A tryptophan sits beside a tyrosine on a helix of the target, a bacterial DUF2750 domain-containing protein. That helix and a nearby glycine-containing loop form most of the site engaged here by a nanobody (VHH).

Target sequence: MSQSASQAAIFYRDVESSKKVWTIKDSGGFPAPKNRDGIRAMPFWSSKSRAEIIIKTVKAYKGFEPVELDLNTFYNYWLKILKSHKQLVGINWSGKKAVGYDIPPEHIINWIDKIRDTKNI

Starting nanobody sequence: DVQLVESGGGLVQAGGSLRLSCAASGFTSSSLFSYWGRQAPGKGREWVSGIIWDDGSTAYASSVKGRFTISRDNAKNTLYLQMNNLKPEDTALYYCARIYYSGTDRYREYWGQGTQVTVSS

Backbone model:
């Protein structure tokens, strides 16, 4: 329904197909800014072009570079870190303010577990 | 300052074993996650294995699961990778990395320079 909900649905569809996600970093590392609720989220995108648009259009992210992650790196590395650190996953943030859905990493972990179980007998 | 130094690489025949080490020195910041990555000639970086430093939980890329074992020694501030049943496709520069949270709004990572592993057929 909402723009953020549509971007979230696209994230899951595209990541399931490509088995890749993108994030961004600069010399200071990977961002985890506070959202409106004061909770930190690390952003991920379902395509390189989505991440590149944010880098080009959002002043706070000028000078960042896109970082491609395969699904296994995303799952076994970042989702585990964010879960352990009790922080959210920002998915397909968009617009000049780079905002969108921020969800618990457990939701994405559970989703990946489901698609892996469907592929295994 | 933080320094990561890998060792234990070399030339080995297929089916053989090597044990890589990654000695850390410098700041004792809160390490969240440590990992091994590798880069084969002409290919992108591949995540191999990681460990949550606090509780010791581990994860492995599917290509090495069952053959490689990651471990850590807190007293020596050292990360290990035991590599068994090595295959020619395991030939790569192996590097270790640490992730910690800066306490501002960033996840930061440090890398070593890497140690070469060459597996002959």
């Amino acid at each position: 329904m909402s723009q953020s909900a549509s971007q979230a649905a696209i994230f899951y569809r595209d990541v399931e197909s490509s088995k890749k996600v993108w994030t961004i970093k600069d010399s200071g590392g990977f961002p985890a800014p506070k959202n409106r609720d004061g909770i930190r989220a690390m952003p991920f995108w379902s395509s390189k072009s989505r991440a590149e648009i944010i880098i080009k259009t959002v002043k706070a992210y000028k000078g960042f570079e896109p970082v491609e992650l395969d699904l296994n790196t995303f799952y076994n590395y970042w989702l585990k870190i964010l879960k352990s650190h009790k922080q959210l996953v920002g998915i397909n943030w968009s617009g000049k303010k780079a905002v969108g859905y921020d969800i618990p990493p457990e939701h994405i972990i559970n989703w990946i577990d489901k698609i892996r179980d469907t592929k295994n007998i | 300052d933080v320094q990561l130094v890998e060792s234990g690489g070399g030339l080995v025949q297929a089916g053989g074993s090597l044990r890589l080490s990654c000695a850390a020195s410098g700041f004792t910041s809160s390490s969240l996650f440590s990992y091994w990555g590798r880069q084969a000639p002409g290919k992108g970086r591949e995540w191999v294995s990681g460990i949550i430093w606090d509780d010791g939980s581990t994860a492995y890329a599917s290509s090495v699961k069952g053959r490689f074992t990651i471990s850590r020694d807190n007293a020596k501030n050292t990360l290990y990778l035991q590599m068994n049943n090595l295959k020619p496709e395991d030939t790569a520069l192996y590097y270790c990395a640490r992730i910690y949270y800066s306490g501002t709004d960033r996840y930061r990572e440090y890398w070593g320079q890497g140690t070469q592993v060459t597996v002959s057929s």

All structures and binding outcomes are computed predictions, and none has been measured. Numbering is sequential along each chain and follows no antibody scheme. Each variant is built on and compared with the reference, the best design so far, and only improvements are carried forward.

Q: What would you expect from the mutation L32T in the binder's CDR1?

A: Expect roughly unchanged binding. Leu32 rests against the target's His85, whereas the smaller, more polar threonine finds no lasting partner. That contact appears dispensable at this stage, and the starting design remains the reference.

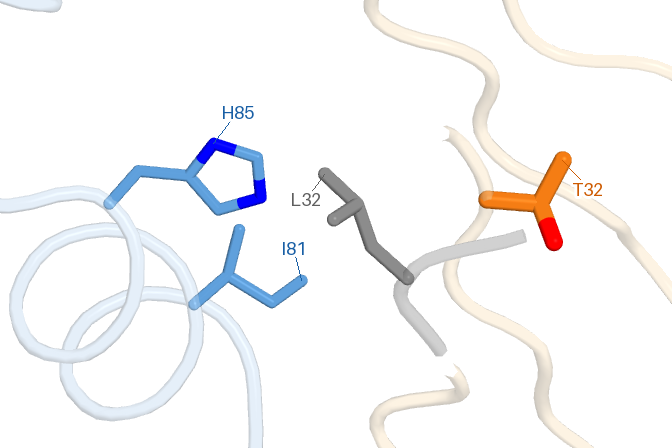
L32T beside target Ile81 and His85, with the old side chain gray, the new one orange and target residues blue. Each close-up shows one of several predicted models, with close polar atoms joined by dashes; only those that persist from model to model count as bonds in the text.

Q: Is F33Y, also in CDR1, an improvement or a regression?

A: A predicted improvement, and it becomes the reference. Tyrosine keeps phenylalanine's packing against target Tyr77 and Ile81 and adds a hydrogen bond to the backbone of target Asn76. The hydroxyl probably supplies a polar anchor while the ring goes on covering the helix.

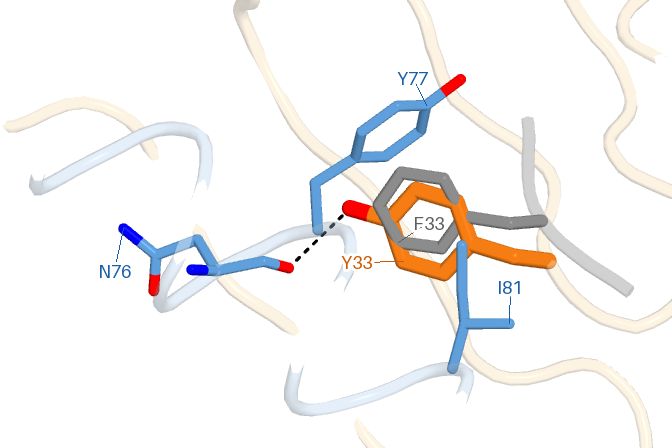
F33Y with target Asn76, Tyr77 and Ile81.

Q: Does R106Y in CDR3 make this a better binder?

A: No, it is predicted to be worse. Arg106 forms a salt bridge with target Asp26 and lies along Gly28, Gly29, Phe30 and Phe64. Tyrosine retains only the glycine contacts. Losing both the charge pairing and the aromatic neighbours likely accounts for the decline.

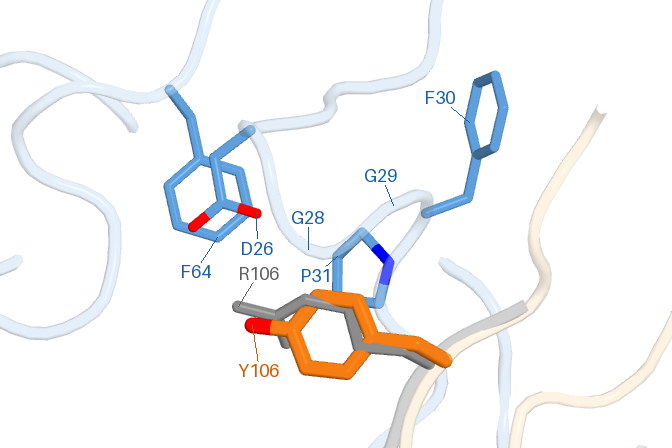
R106Y with target Asp26, Gly28, Gly29, Phe30 and Phe64.

Q: Does I52L in CDR2 help or hurt?

A: It helps predicted binding and is carried forward. Ile52 touches target Lys80 and Ser84, while leucine keeps only Lys80. Elsewhere, binder Asp54 gains a hydrogen bond to target Ser84 and binder Trp47 reaches target Thr73, though binder Tyr107 loses its bond to target Gln87. Moving the side chain's branch point may let its neighbours settle better.

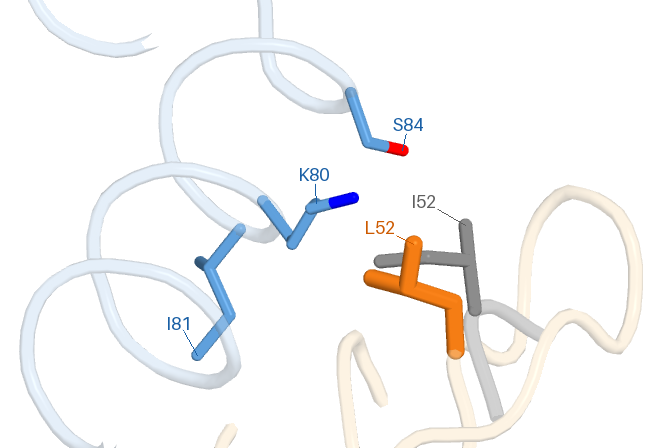
I52L with target Lys80, Ile81 and Ser84.

Q: What should happen with L52Y at the same position?

A: Expect much weaker binding. Tyrosine meets target Ser84 instead of Lys80. Binder Asp54 loses its hydrogen bond to that serine, and binder Tyr107 stops packing against target His85. The ring may be too bulky for a spot that accommodates leucine or isoleucine, and Leu52 stays.

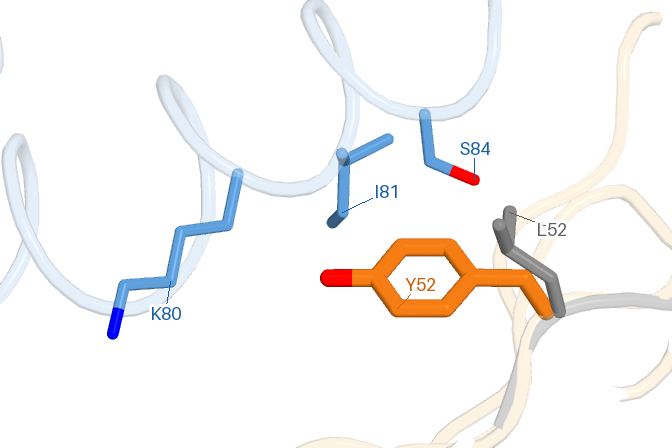
L52Y with target Lys80, Ile81 and Ser84, the old binder laid onto the new pose.

Q: Is D105V in CDR3 a step forward or back from the reference?

A: A step back in predicted binding. Asp105 makes a backbone-to-backbone hydrogen bond with target Ala32. Valine loses it and leans on target Arg40 instead. Because valine branches close to the main chain, it may disturb the loop shape that this bond needs.

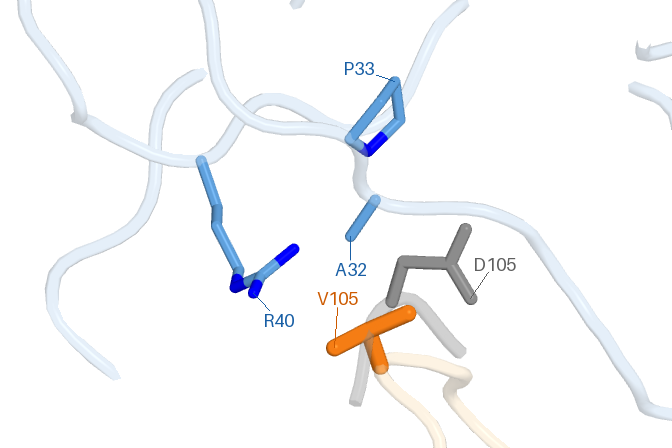
D105V with target Ala32, Pro33 and Arg40.

Q: Does Y107M in CDR3 improve the binder?

A: No, modelled binding is far worse. Tyr107 nestles among target Ala32, Met42, Trp78, Leu82 and His85, and hydrogen-bonds to that histidine. Methionine preserves the position's backbone bond to target Phe30 but gives up Leu82 and His85, and binder Tyr33 loses its bond to target Asn76. A flexible chain seems a poor substitute for a broad ring with a polar tip.

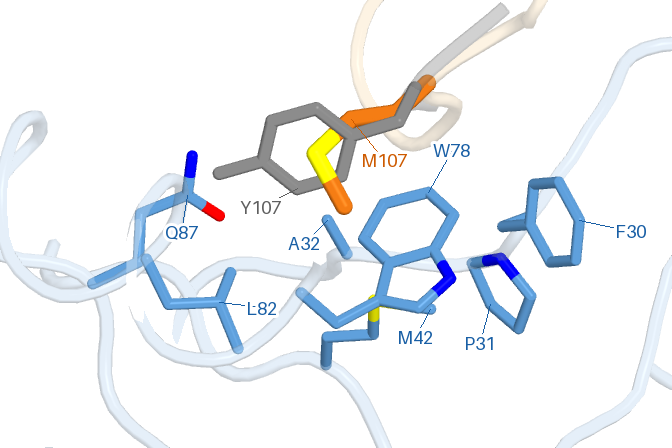
Y107M with target Phe30, Ala32, Met42, Trp78 and Leu82.

Q: Does E109V, further along CDR3, help or hurt?

A: It hurts, by prediction. Both side chains touch target Phe30, but only glutamate hydrogen-bonds to target Tyr77. Valine offers that tyrosine's hydroxyl no partner, which plausibly outweighs the contacts gained by binder Arg106 and Tyr107.

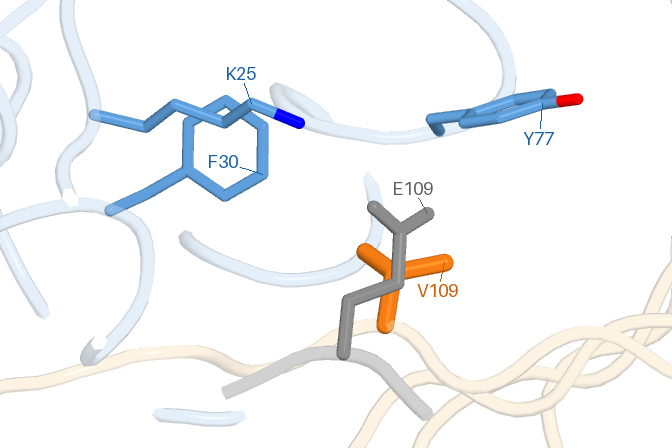
E109V with target Lys25, Phe30 and Tyr77.

Q: What would you expect from I99T, near the start of CDR3?

A: Expect much stronger binding, making this the new reference. Ile99 lies against target Tyr77 and Ile81. Threonine keeps both, adds Trp78 and hydrogen-bonds to Tyr77. Binder Leu32 also reaches target Ile81, while binder Leu52 and Asp54 pack against target Ser84. The smaller side chain may let the helix sit closer while giving Tyr77 a polar partner.

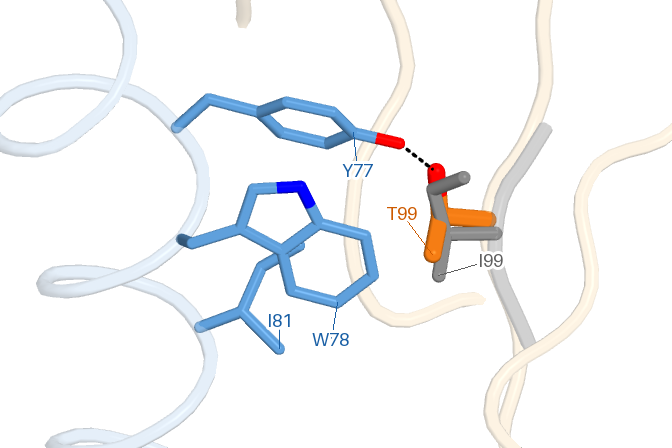
I99T with target Tyr77, Trp78 and Ile81.

Q: Is Y107S an improvement or a regression?

A: A large predicted regression. Serine retains the backbone bond to target Phe30 but none of the tyrosine's contacts with Ala32, Trp78, Ile81, Leu82 and His85. The binder shifts on the target, and its Tyr33 trades target Asn76 and Tyr77 for Ser84 and His85. This suggests that filling the pocket helps set the whole orientation.

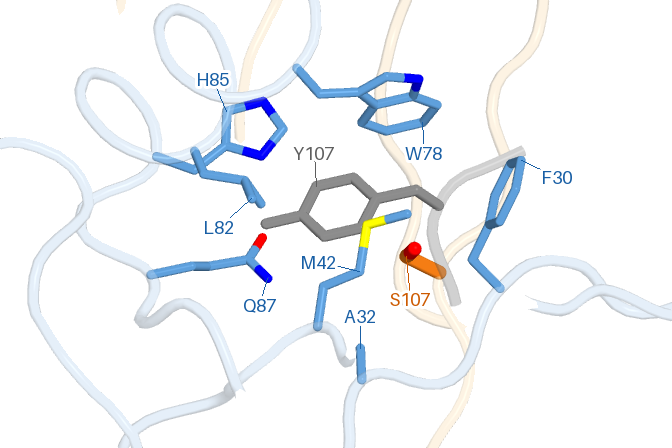
Y107S with target Phe30, Ala32, Trp78, Leu82 and His85.

Q: Does L32G make this a better binder?

A: No, a far worse one in the prediction. Leu32 now touches target Ile81 as well as His85, and glycine holds neither. Binder Leu52 also loses target Lys80, and binder Asp54 loses target Ser84. Since threonine is tolerated in the starting design without a lasting contact, the cause may be glycine's flexibility or a greater role for leucine in this reference.

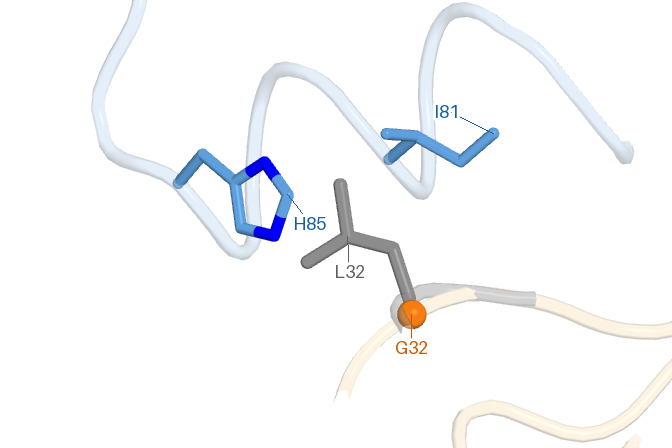
L32G with target Ile81 and His85.

Q: Does D54S in CDR2 help or hurt?

A: Neither, as modelled, so Asp54 stays. Aspartate packs against target Ser84 and hydrogen-bonds to it, whereas serine only grazes it. The bond seems to add little, perhaps because water serves these polar groups about as well.

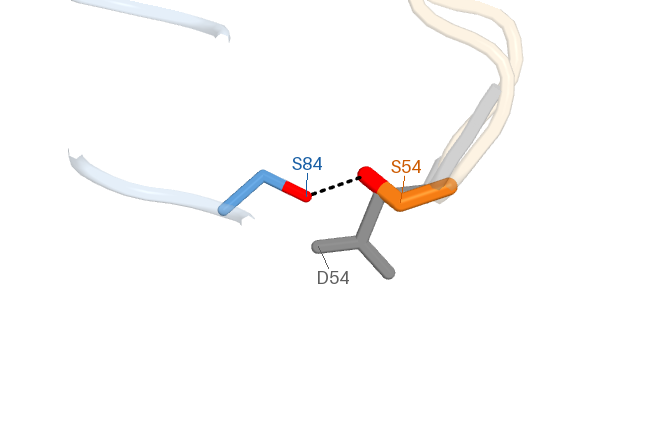
D54S with target Ser84.

Q: What is the likely effect of D105G?

A: Expect about the same binding, with the reference unchanged. Glycine keeps the main-chain hydrogen bond that Asp105 makes to target Ala32. Together with the valine variant, which loses that bond and fares worse, this suggests that backbone geometry matters more here than the acidic side chain.

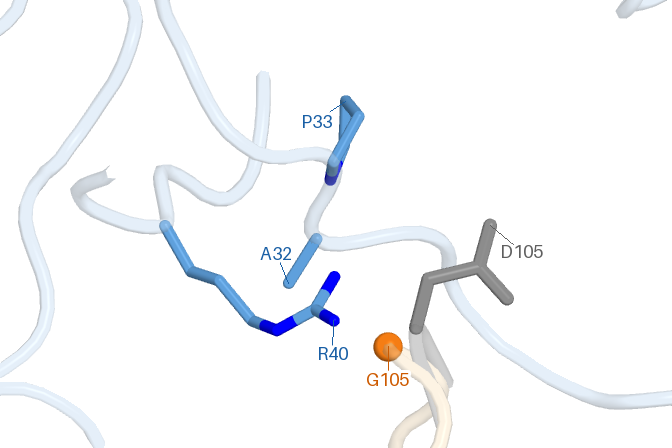
D105G with target Ala32, Pro33 and Arg40.

Q: Is R108S in CDR3 a gain or a loss?

A: Neither; it is predicted to perform on par and is not kept. Arg108 rests on target Gly28, and serine instead hydrogen-bonds to that glycine's backbone. One modest contact apparently replaces another, with no evident need for positive charge.

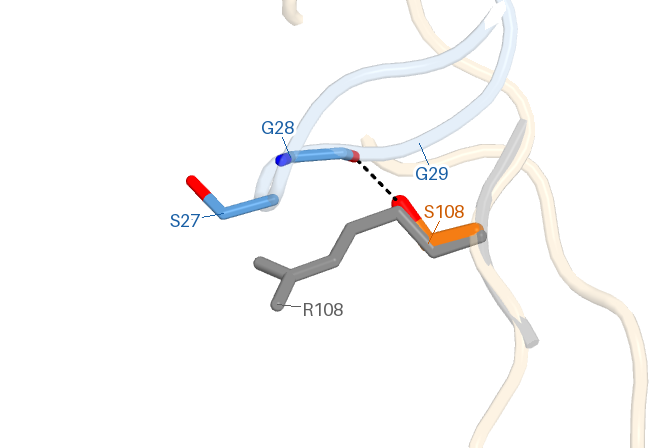
R108S with target Ser27, Gly28 and Gly29.

Q: Does Y107R strengthen binding?

A: No, computed binding is far weaker. Arginine keeps the backbone bond to target Phe30 and the packing with Ala32 and Trp78, and adds hydrogen bonds to Gln87 and the Pro31 backbone. However, it loses target Ile81, Leu82 and His85. As with methionine and serine, the missing ring is the likely problem, and placing a charge in a largely hydrophobic pocket may add to the cost.

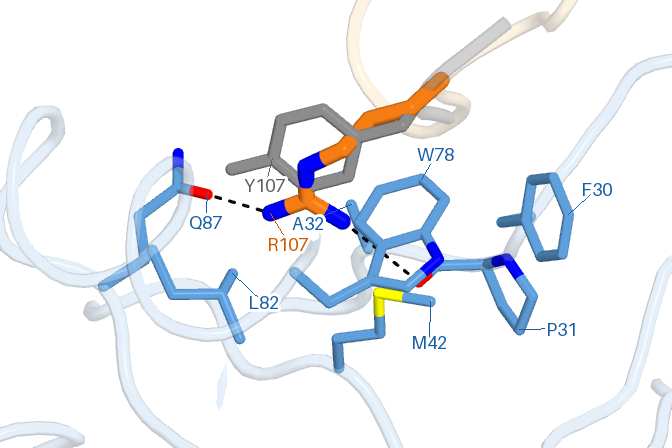
Y107R with target Phe30, Pro31, Ala32, Trp78, Leu82 and Gln87.

Q: Does Y35G in CDR1 help or hurt?

A: It hurts predicted binding. Binder Tyr35 packs against target Tyr77, and glycine has no side chain to take its place. The loss probably leaves that target ring less well covered, and glycine may also loosen the binder locally.

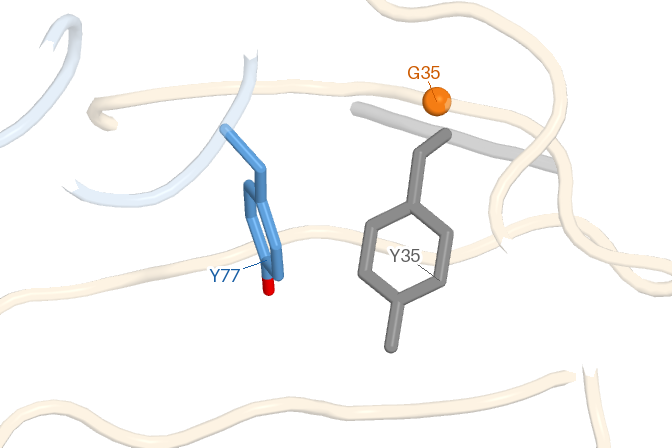
Y35G with target Tyr77.

Q: What would you expect from Y101T in CDR3?

A: Expect little change in binding, so Tyr101 stays. The tyrosine hydrogen-bonds to target Arg40 and lies against both Arg40 and His85, while threonine makes no persistent contact. The contacts do not explain why this loss costs so little.

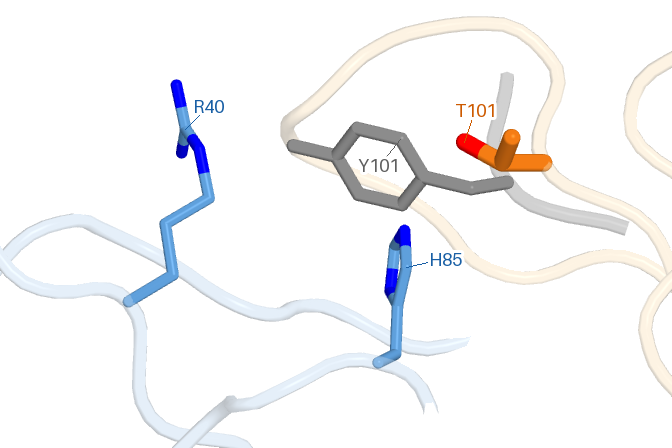
Y101T with target Arg40 and His85.

The best design overall is F33Y+I52L+I99T. It is predicted to bind far better than the starting nanobody, and its interface is modelled with confidence.

Final sequence: DVQLVESGGGLVQAGGSLRLSCAASGFTSSSLYSYWGRQAPGKGREWVSGILWDDGSTAYASSVKGRFTISRDNAKNTLYLQMNNLKPEDTALYYCARTYYSGTDRYREYWGQGTQVTVSS

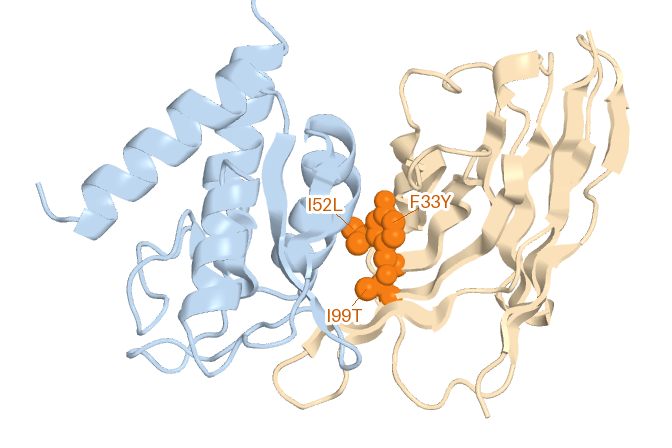
The whole final complex, with the target pale blue, the binder pale orange and the side chains of F33Y+I52L+I99T as orange spheres.

Above all, the predictions favor a binder that places a tyrosine at position 107, in the pocket lined by target Ala32, Trp78, Ile81, Leu82 and His85. Around it, CDR3 holds the target's loop through main-chain bonds from positions 105 and 107, and through an arginine at 106 paired with target Asp26.

Along the helix, the predictions favor giving target Tyr77 both aromatic cover, from binder Tyr33 and Tyr35, and hydrogen-bond partners, from binder Thr99 and Glu109. Tyrosine at binder position 33 also reaches the backbone of target Asn76, and leucine is the best of the side chains tried at 52, beside target Lys80 and Ser84.

The binder changes to avoid, on these predictions, are methionine, serine or arginine at 107, tyrosine at 52 or 106, valine at 105 or 109, and glycine at 32 or 35. There is more freedom at 54, 101 and 108, which each accept a small polar side chain, and at 105, which accepts glycine with its backbone bond intact.